User: The target is a site-specific integrase from Paenibacillaceae, or possibly one domain of it. Its site combines helical and loop residues, and the binder is a 63-residue miniprotein.

Target: MFFHNIQLYSDHPTLELAAFGLMLCLGLRIHEVANIRYQDIHVENRTISVFGKNEKSAILPLPDPLQNYFQKLVVNKSQDVHLFGNNSQSTIRKLRAQYKLYSFVSGWKYPGGPHLLRHTFISRLSERTDCPSQLLMYLARHDRPENTARYVHRSPNQLTRAVNKINY

Starting binder: MAKLLKPVLRELIESDELSERGKKKARAILKKFEDAGDDVSERVIESGMEFILAVLEELEKRQ

The two are predicted to dock like this:
Amino acid sequence: MFFHNIQLYSDHPTLELAAFGLMLCLGLRIHEVANIRYQDIHVENRTISVFGKNEKSAILPLPDPLQNYFQKLVVNKSQDVHLFGNNSQSTIRKLRAQYKLYSFVSGWKYPGGPHLLRHTFISRLSERTDCPSQLLMYLARHDRPENTARYVHRSPNQLTRAVNKINY
Amino acid sequence: MAKLLKPVLRELIESDELSERGKKKARAILKKFEDAGDDVSERVIESGMEFILAVLEELEKRQ
């Protein structure tokens, strides 16, 4: 319902679907979404670079439902330009406002903010019986030893399958 | 943004979540969006959005 209303009412549905899709389908935090640059999207590799607290990017799979949105958005764009807006704080404020508005027109969502989309992703991912705890920690991007990232790098198809098997 | 704010205003008015004074203000803002059509000014959009977000925040506090 939430994403249906983006398609119905947005002046820029591809952009907004991509932003909120990353929060729900990949568990990104709102600050992580606001900081995404065109160069961070690797459409041909079907991955996205997300910068975490340990000063290293995590390379995560682009969820299949979002592929077409990013293919449309990333055509021939400059590398060091932010995808969702030029100013991170302004983008965060806009995404928060949009979340409240789309949530309201879709049915009441009180209390809360966009972090509930990430919480839904983590909750659904944790319900999987075939998702090892190290994979969950990597996809959730907690502060962690580098060993978790190295372990997951040896099974990139495992990451893609986990992300694409979540029911929404 | 005007495409999203109009249905939100209509829902707020219909939901009886607002006082009569709040409904009057919401209807006045909605009329501005309807009268301007596609040419609604950014200032009207921003003020309408600020009103809506303040109302939604206030409703959230009543939980």
């Amino acid at each position: 319902m939430f994403f249906h209303n983006i398609q119905l009412y947005s002046d820029h549905p591809t952009l907004e679907l991509a932003a909120f899709g990353l929060m729900l389908c990949l568990g990104l935090r709102i600050h992580e979404v606001a900081n995404i640059r065109y160069q961070d999207i690797h459409v041909e590799n079907r991955t996205i670079s997300v910068f975490g607290k340990n000063e290293k990017s995590a390379i995560l799979p682009l969820p299949d439902p979002l592929q077409n949105y990013f293919q449309k958005l990333v055509v021939n764009k400059s590398q060091d330009v932010h995808l969702f807006g030029n100013n991170s704080q302004s983008t965060i404020r806009k995404l928060r406002a949009q979340y409240k508005l789309y949530s309201f027109v879709s049915g009441w969502k009180y209390p809360g903010g966009p972090h509930l989309l990430r919480h839904t992703f983590i909750s659904r991912l944790s319900e999987r019986t075939d998702c090892p705890s190290q994979l969950l920690m990597y996809l959730a991007r907690h502060d962690r030893p580098e060993n978790t990232a190295r372990y997951v790098h040896r099974s990139p198809n495992q990451l893609t399958r986990a992300v694409n098997k979540i029911n929404y | 943004m005007a495409k999203l704010l109009k249905p939100v205003l209509r829902e707020l008015i219909e939901s009886d979540e607002l006082s009569e004074r709040g409904k009057k203000k919401a209807r006045a803002i909605l009329k501005k969006f309807e009268d301007a059509g596609d040419d609604v000014s950014e200032r009207v959009i921003e003020s309408g959005m600020e009103f809506i977000l303040a109302v939604l925040e206030e409703l959230e506090k009543r939980q």

How do they meet?

Reply: Binder helices 1 and 3 lie against the target's Y9 and its helical stretch from A97 to V105, with loop residues such as D11 and Y110 at the edges. All structures and outcomes here are computed, not measured, and could be wrong. Each candidate changes the template, the best binder so far.

User: Does changing K to L at position 3, L to E at 53 and L to I at 59 improve affinity?

Reply: No, predicted affinity drops, and no reliable pose emerges. The changes remove K3's salt bridge to target D11 and put a charge where L53 meets the target's nonpolar A97 and L101. Either could hurt.

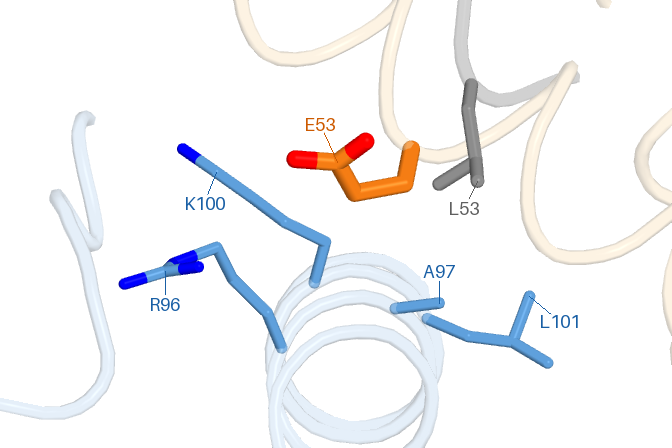
L to E at 53 near target A97 and L101, with old side chains gray, new ones orange and target residues blue. In every panel, a dashed line is a polar contact in that particular model; the text goes by what most predictions agree on, which may be fewer bonds.

User: Would L to W at 12 with E to V at 60 be a step backward?

Reply: Yes, modelled binding worsens sharply, with no dependable pose. Tryptophan may crowd L12's spot on target F104, and valine cannot keep E60's salt bridge to target K100.

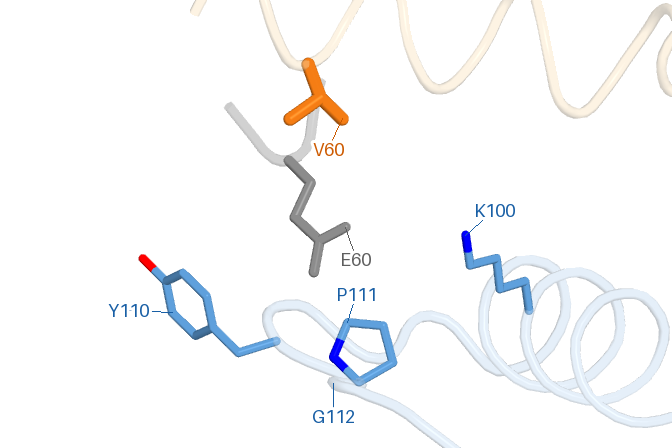
E to V at 60 near target K100 and Y110.

User: Is L to A at 56 with L to F at 59 harmful or helpful?

Reply: Very harmful, by prediction, and the pose is uncertain. L56 rests on target K100 and F104, which alanine probably covers poorly. L59 only grazes target Y110.

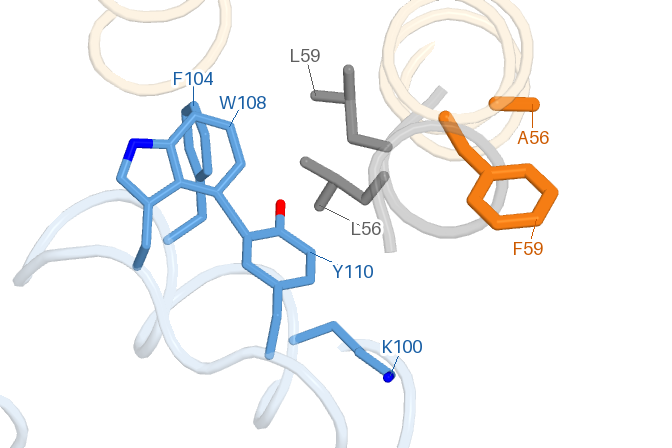
The changes at 56 and 59, overlaid near target K100, F104 and Y110.

User: Do E to K at 11 and E to A at 57 make the binder less effective?

Reply: No, more effective in the model, so this becomes the template. Position 11 still lies against target F104, position 57 still has no steady contact, and binder E60 loses its contacts with target Y110 and G112. The contacts don't explain the gain.

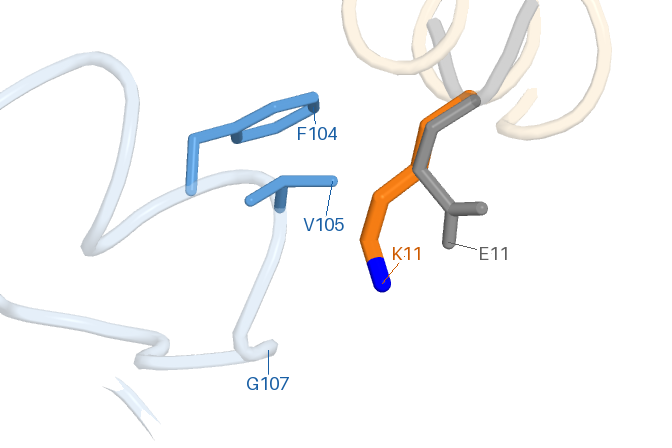
E to K at 11 near target F104 and V105.

User: After M to G at 1 and L to F at 5, does it bind more or less avidly?

Reply: Far less avidly, the prediction suggests. M1's backbone hydrogen bond to target D11 disappears. F5 still touches target L101, but binder L53 no longer does, perhaps displaced by the larger ring.

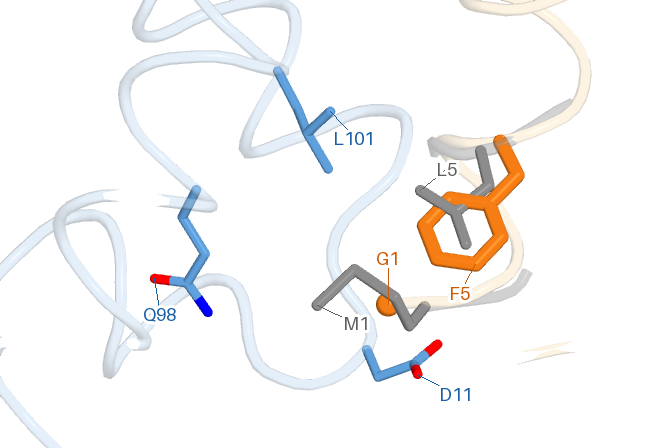
The changes at 1 and 5 near target D11 and L101.

User: Against the template, do V to Y at 8 and L to V at 56 improve binding?

Reply: No, computed binding declines steeply, leaving no trustworthy pose. Tyrosine may be too large for V8's place against target L101 and F104, and valine at 56 too short to reach F104.

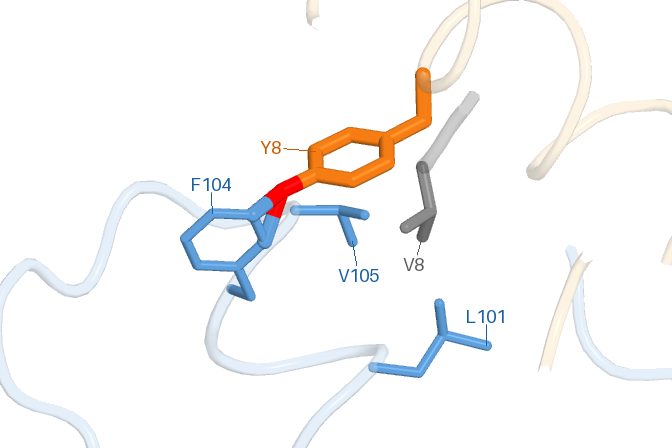
V to Y at 8 near target L101 and F104.

User: Does P to I at 7 with L to Y at 53 raise affinity?

Reply: No, expected affinity falls greatly. I7 keeps proline's contacts with target Y9 and V105. Y53 keeps target A97, but both it and binder M49 lose target L101, suggesting the ring fits poorly.

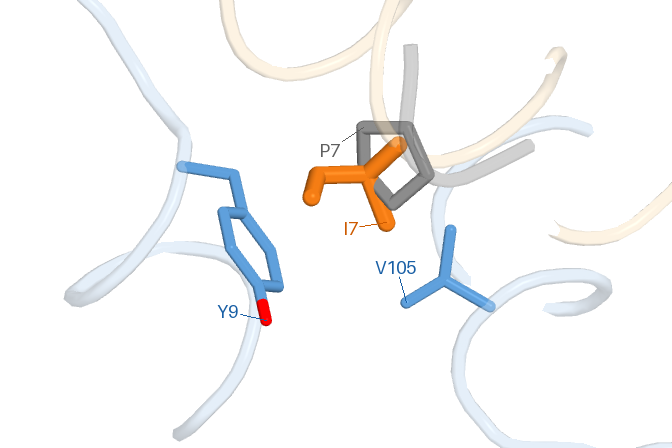
P to I at 7 near target Y9 and V105.

User: Would L to Y at 4 and L to F at 12 set the binder back?

Reply: Yes, a long way in the model, which finds no convincing pose. L4 nestles among target Y9, L101 and Y102, while L12 meets target F104. Aromatic rings may overfill either place.

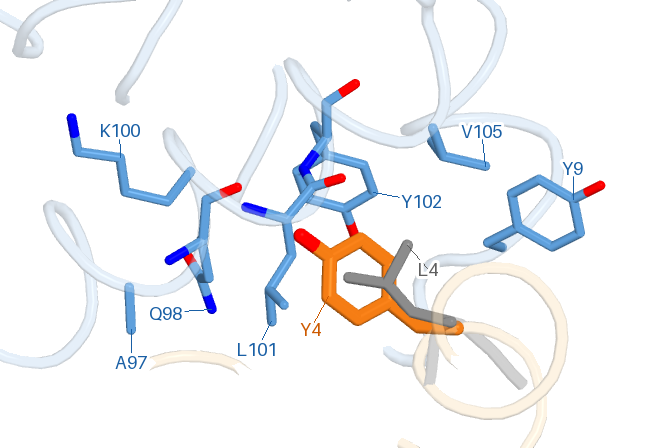
L to Y at 4, overlaid near target Y9, L101 and Y102.

User: Do I to L at 52 and L to M at 53 help or harm?

Reply: Neither; the prediction is roughly neutral, and the template stays. Position 52 goes from grazing target L101 to resting on it, and flexible, nonpolar M53 keeps target A97 and L101. Binder E60 regains its hydrogen bond to target G112, but P7 loses target V105.

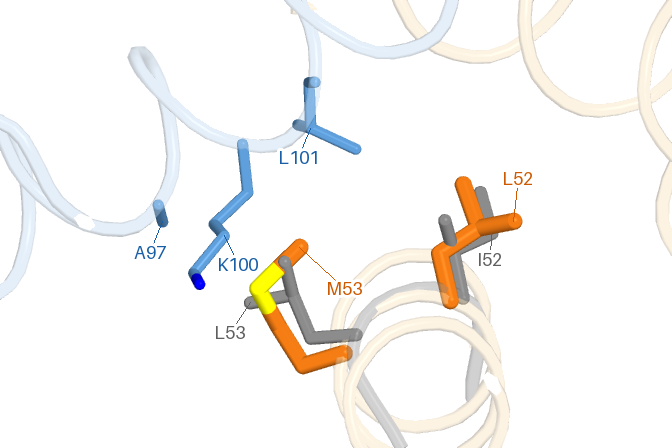
The changes at 52 and 53 near target A97 and L101.

User: Do V to N at 8 and M to E at 49 make it less effective?

Reply: Yes, much less by computation, with no settled pose. Both original residues touch target L101, and both replacements are polar. Burying glutamate's charge could be especially costly, though neither change is tested alone.

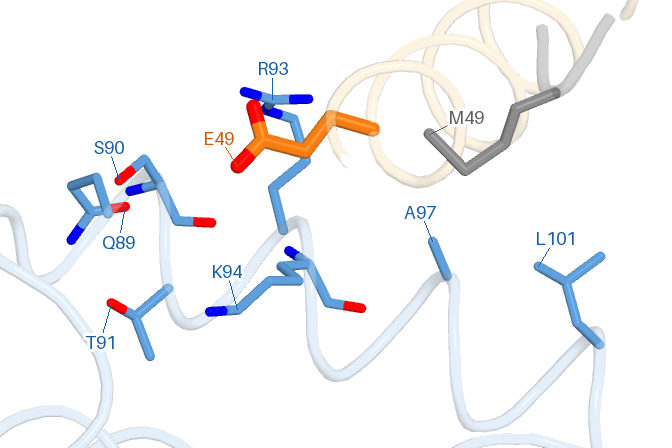
M to E at 49, overlaid near target A97 and L101.

User: With L to W at 53 and E to F at 60, is binding tighter or looser?

Reply: Much looser, the model suggests, and the pose is unresolved. Tryptophan adds bulk beside target A97 and L101, while phenylalanine removes the salt bridge to target K100.

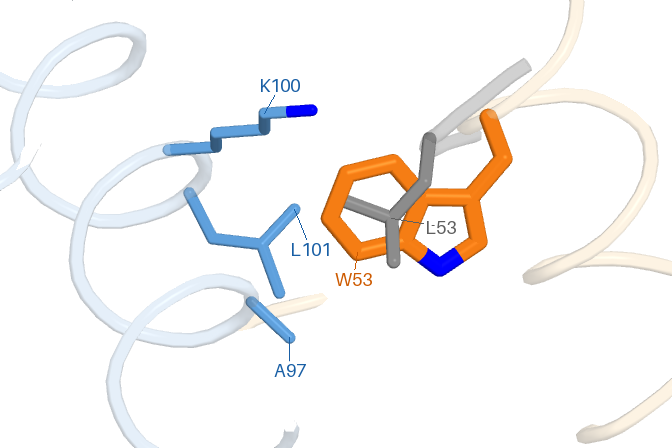
L to W at 53 near target A97, K100 and L101.

User: Do K to Q at 3, L to I at 5 and L to F at 53 beat the template?

Reply: No, predicted binding declines greatly. Q3 adds a hydrogen bond to target D11, and F53 keeps leucine's contacts. However, binder I5 and V8 lose target L101, and M1 shifts from target D11 toward A97, Q98 and L101. Helix 1 may sit less well.

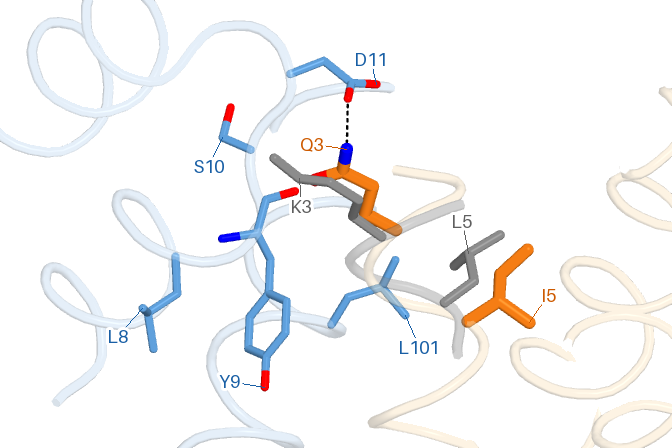
The changes at 3 and 5 near target Y9, D11 and L101.

User: Do K to L at 11, L to K at 53 and Q to M at 63 improve affinity?

Reply: No, modelled affinity plunges, without a credible pose. K11's neighbor, target F104, could plausibly suit leucine. But K53 brings charge to target A97 and L101, and methionine replaces a glutamine lying against target Y110.

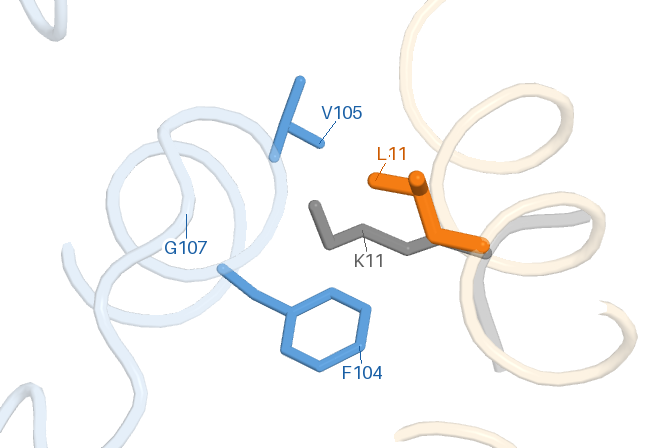
K to L at 11 near target F104 and V105.

User: Would K to R at 3 with P to A at 7 be a step backward?

Reply: No, a predicted step forward, and the new template. In the old one, K3 only leans on target Y9. Arginine, with more hydrogen bond donors, also bonds to the backbone of target Y9 and S10 and forms a salt bridge with D11. A7 keeps target Y9, loses V105, and may steady the helix.

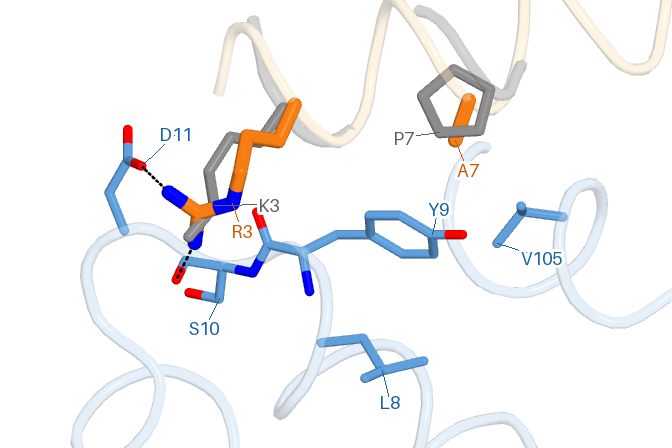
The changes at 3 and 7 near target Y9, S10 and D11.

User: Are L to G at 4, L to Y at 56 and Q to K at 63 harmful or helpful?

Reply: Severely harmful, as computed, with no clear pose. Glycine removes the side chain among target Y9, L101 and Y102. Tyrosine may crowd target F104, and lysine alters the contact with target Y110.

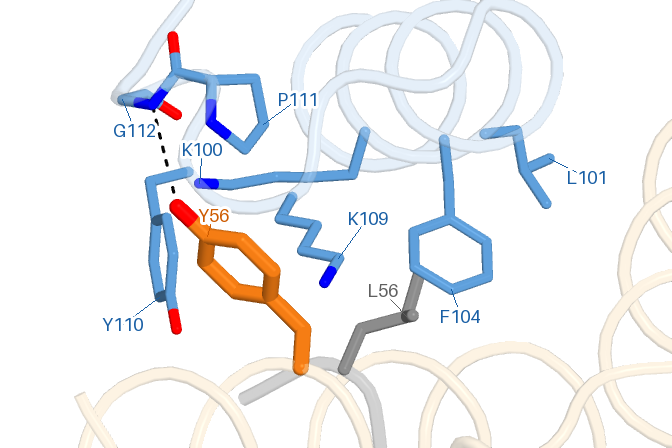
L to Y at 56 near target K100, F104 and Y110.

User: Do M to L at 1 and E to Y at 17 reduce its effectiveness?

Reply: Yes, it is predicted to be less effective. L1 keeps the backbone bond to target D11, and Y17 settles against target F104 and K109, where glutamate merely brushed K109. These contacts leave the loss unexplained.

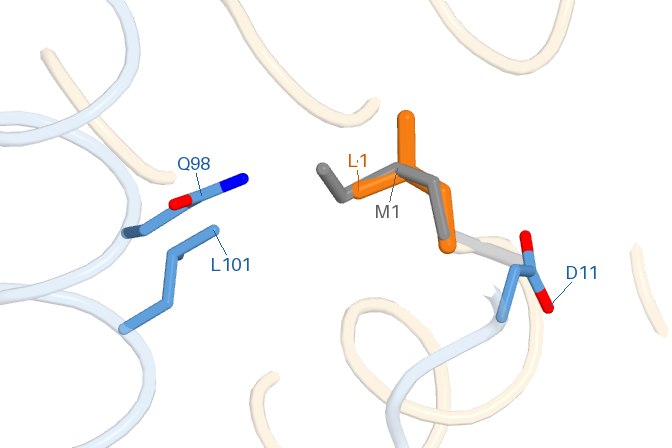
M to L at 1 near target D11, Q98 and L101.

User: After V to N at 8, S to H at 15 and M to L at 49, does it bind more or less avidly?

Reply: More avidly, the model suggests, making this the template. N8 keeps valine's contacts and adds a hydrogen bond to target L101's backbone. H15 reaches target F104 and K109, where serine had no steady contact, and binder L49 and I52 close onto L101. Asparagine at 8 also appears in the much weaker candidate with E49, so context seems to matter, and no single change earns the credit.

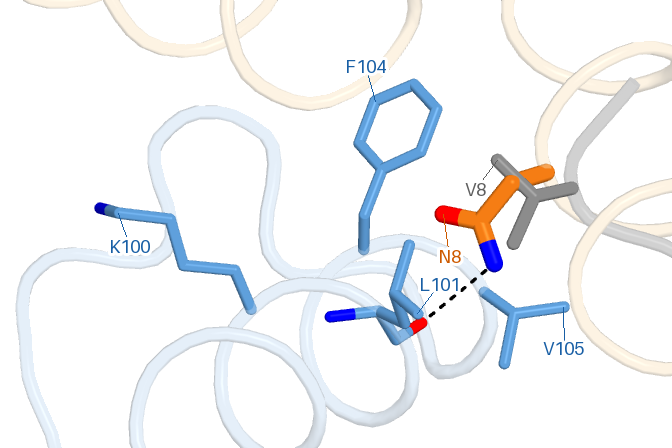
V to N at 8 near target L101 and F104.

User: Compared with the template, do K to D at 11 and D to P at 16 improve binding?

Reply: No, expected binding declines heavily, and the pose is doubtful. Short, charged aspartate probably cannot match lysine's reach across target F104 and V105. Proline removes D16's salt bridge to target K109 and may distort the loop.

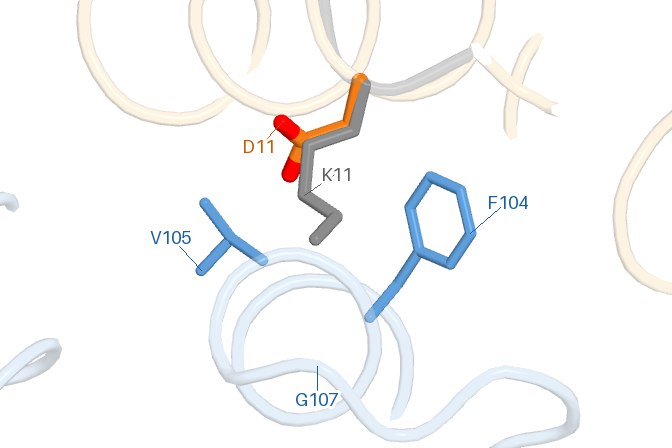
K to D at 11, overlaid near target F104 and V105.

User: Which design is best overall?

Reply: The template carrying R3, A7, N8, K11, H15, L49 and A57. It is predicted to bind far better than the start, with a confidently modelled interface.

Final binder: MARLLKANLRKLIEHDELSERGKKKARAILKKFEDAGDDVSERVIESGLEFILAVLAELEKRQ

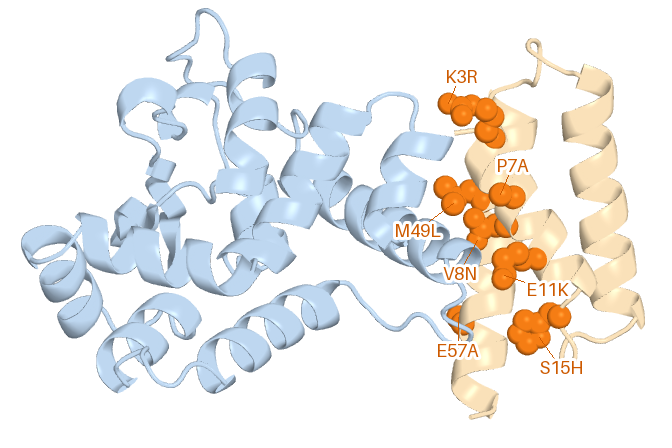
The final complex, target pale blue and binder pale orange, with changed side chains as orange spheres.

User: What does this target want from a binder?

Reply: The predictions favor medium-sized aliphatic residues at binder positions 4, 5, 12, 49, 52, 53 and 56, covering target Y9, A97, L101, Y102 and F104. Asparagine at 8 can add a backbone hydrogen bond, while K11 and H15 extend the cover over F104.

Around that core, they favor complementary charges: R3 for target D11, D16 and E17 for target K109, and E60 for target K100, with Q63 hydrogen bonding to target Y110.

They disfavor aromatic rings in the core, charges at 49 or 53, shrinking 4 or 56, and giving up the salt bridges at 16 or 60. Since every candidate combines changes, these preferences remain inferences.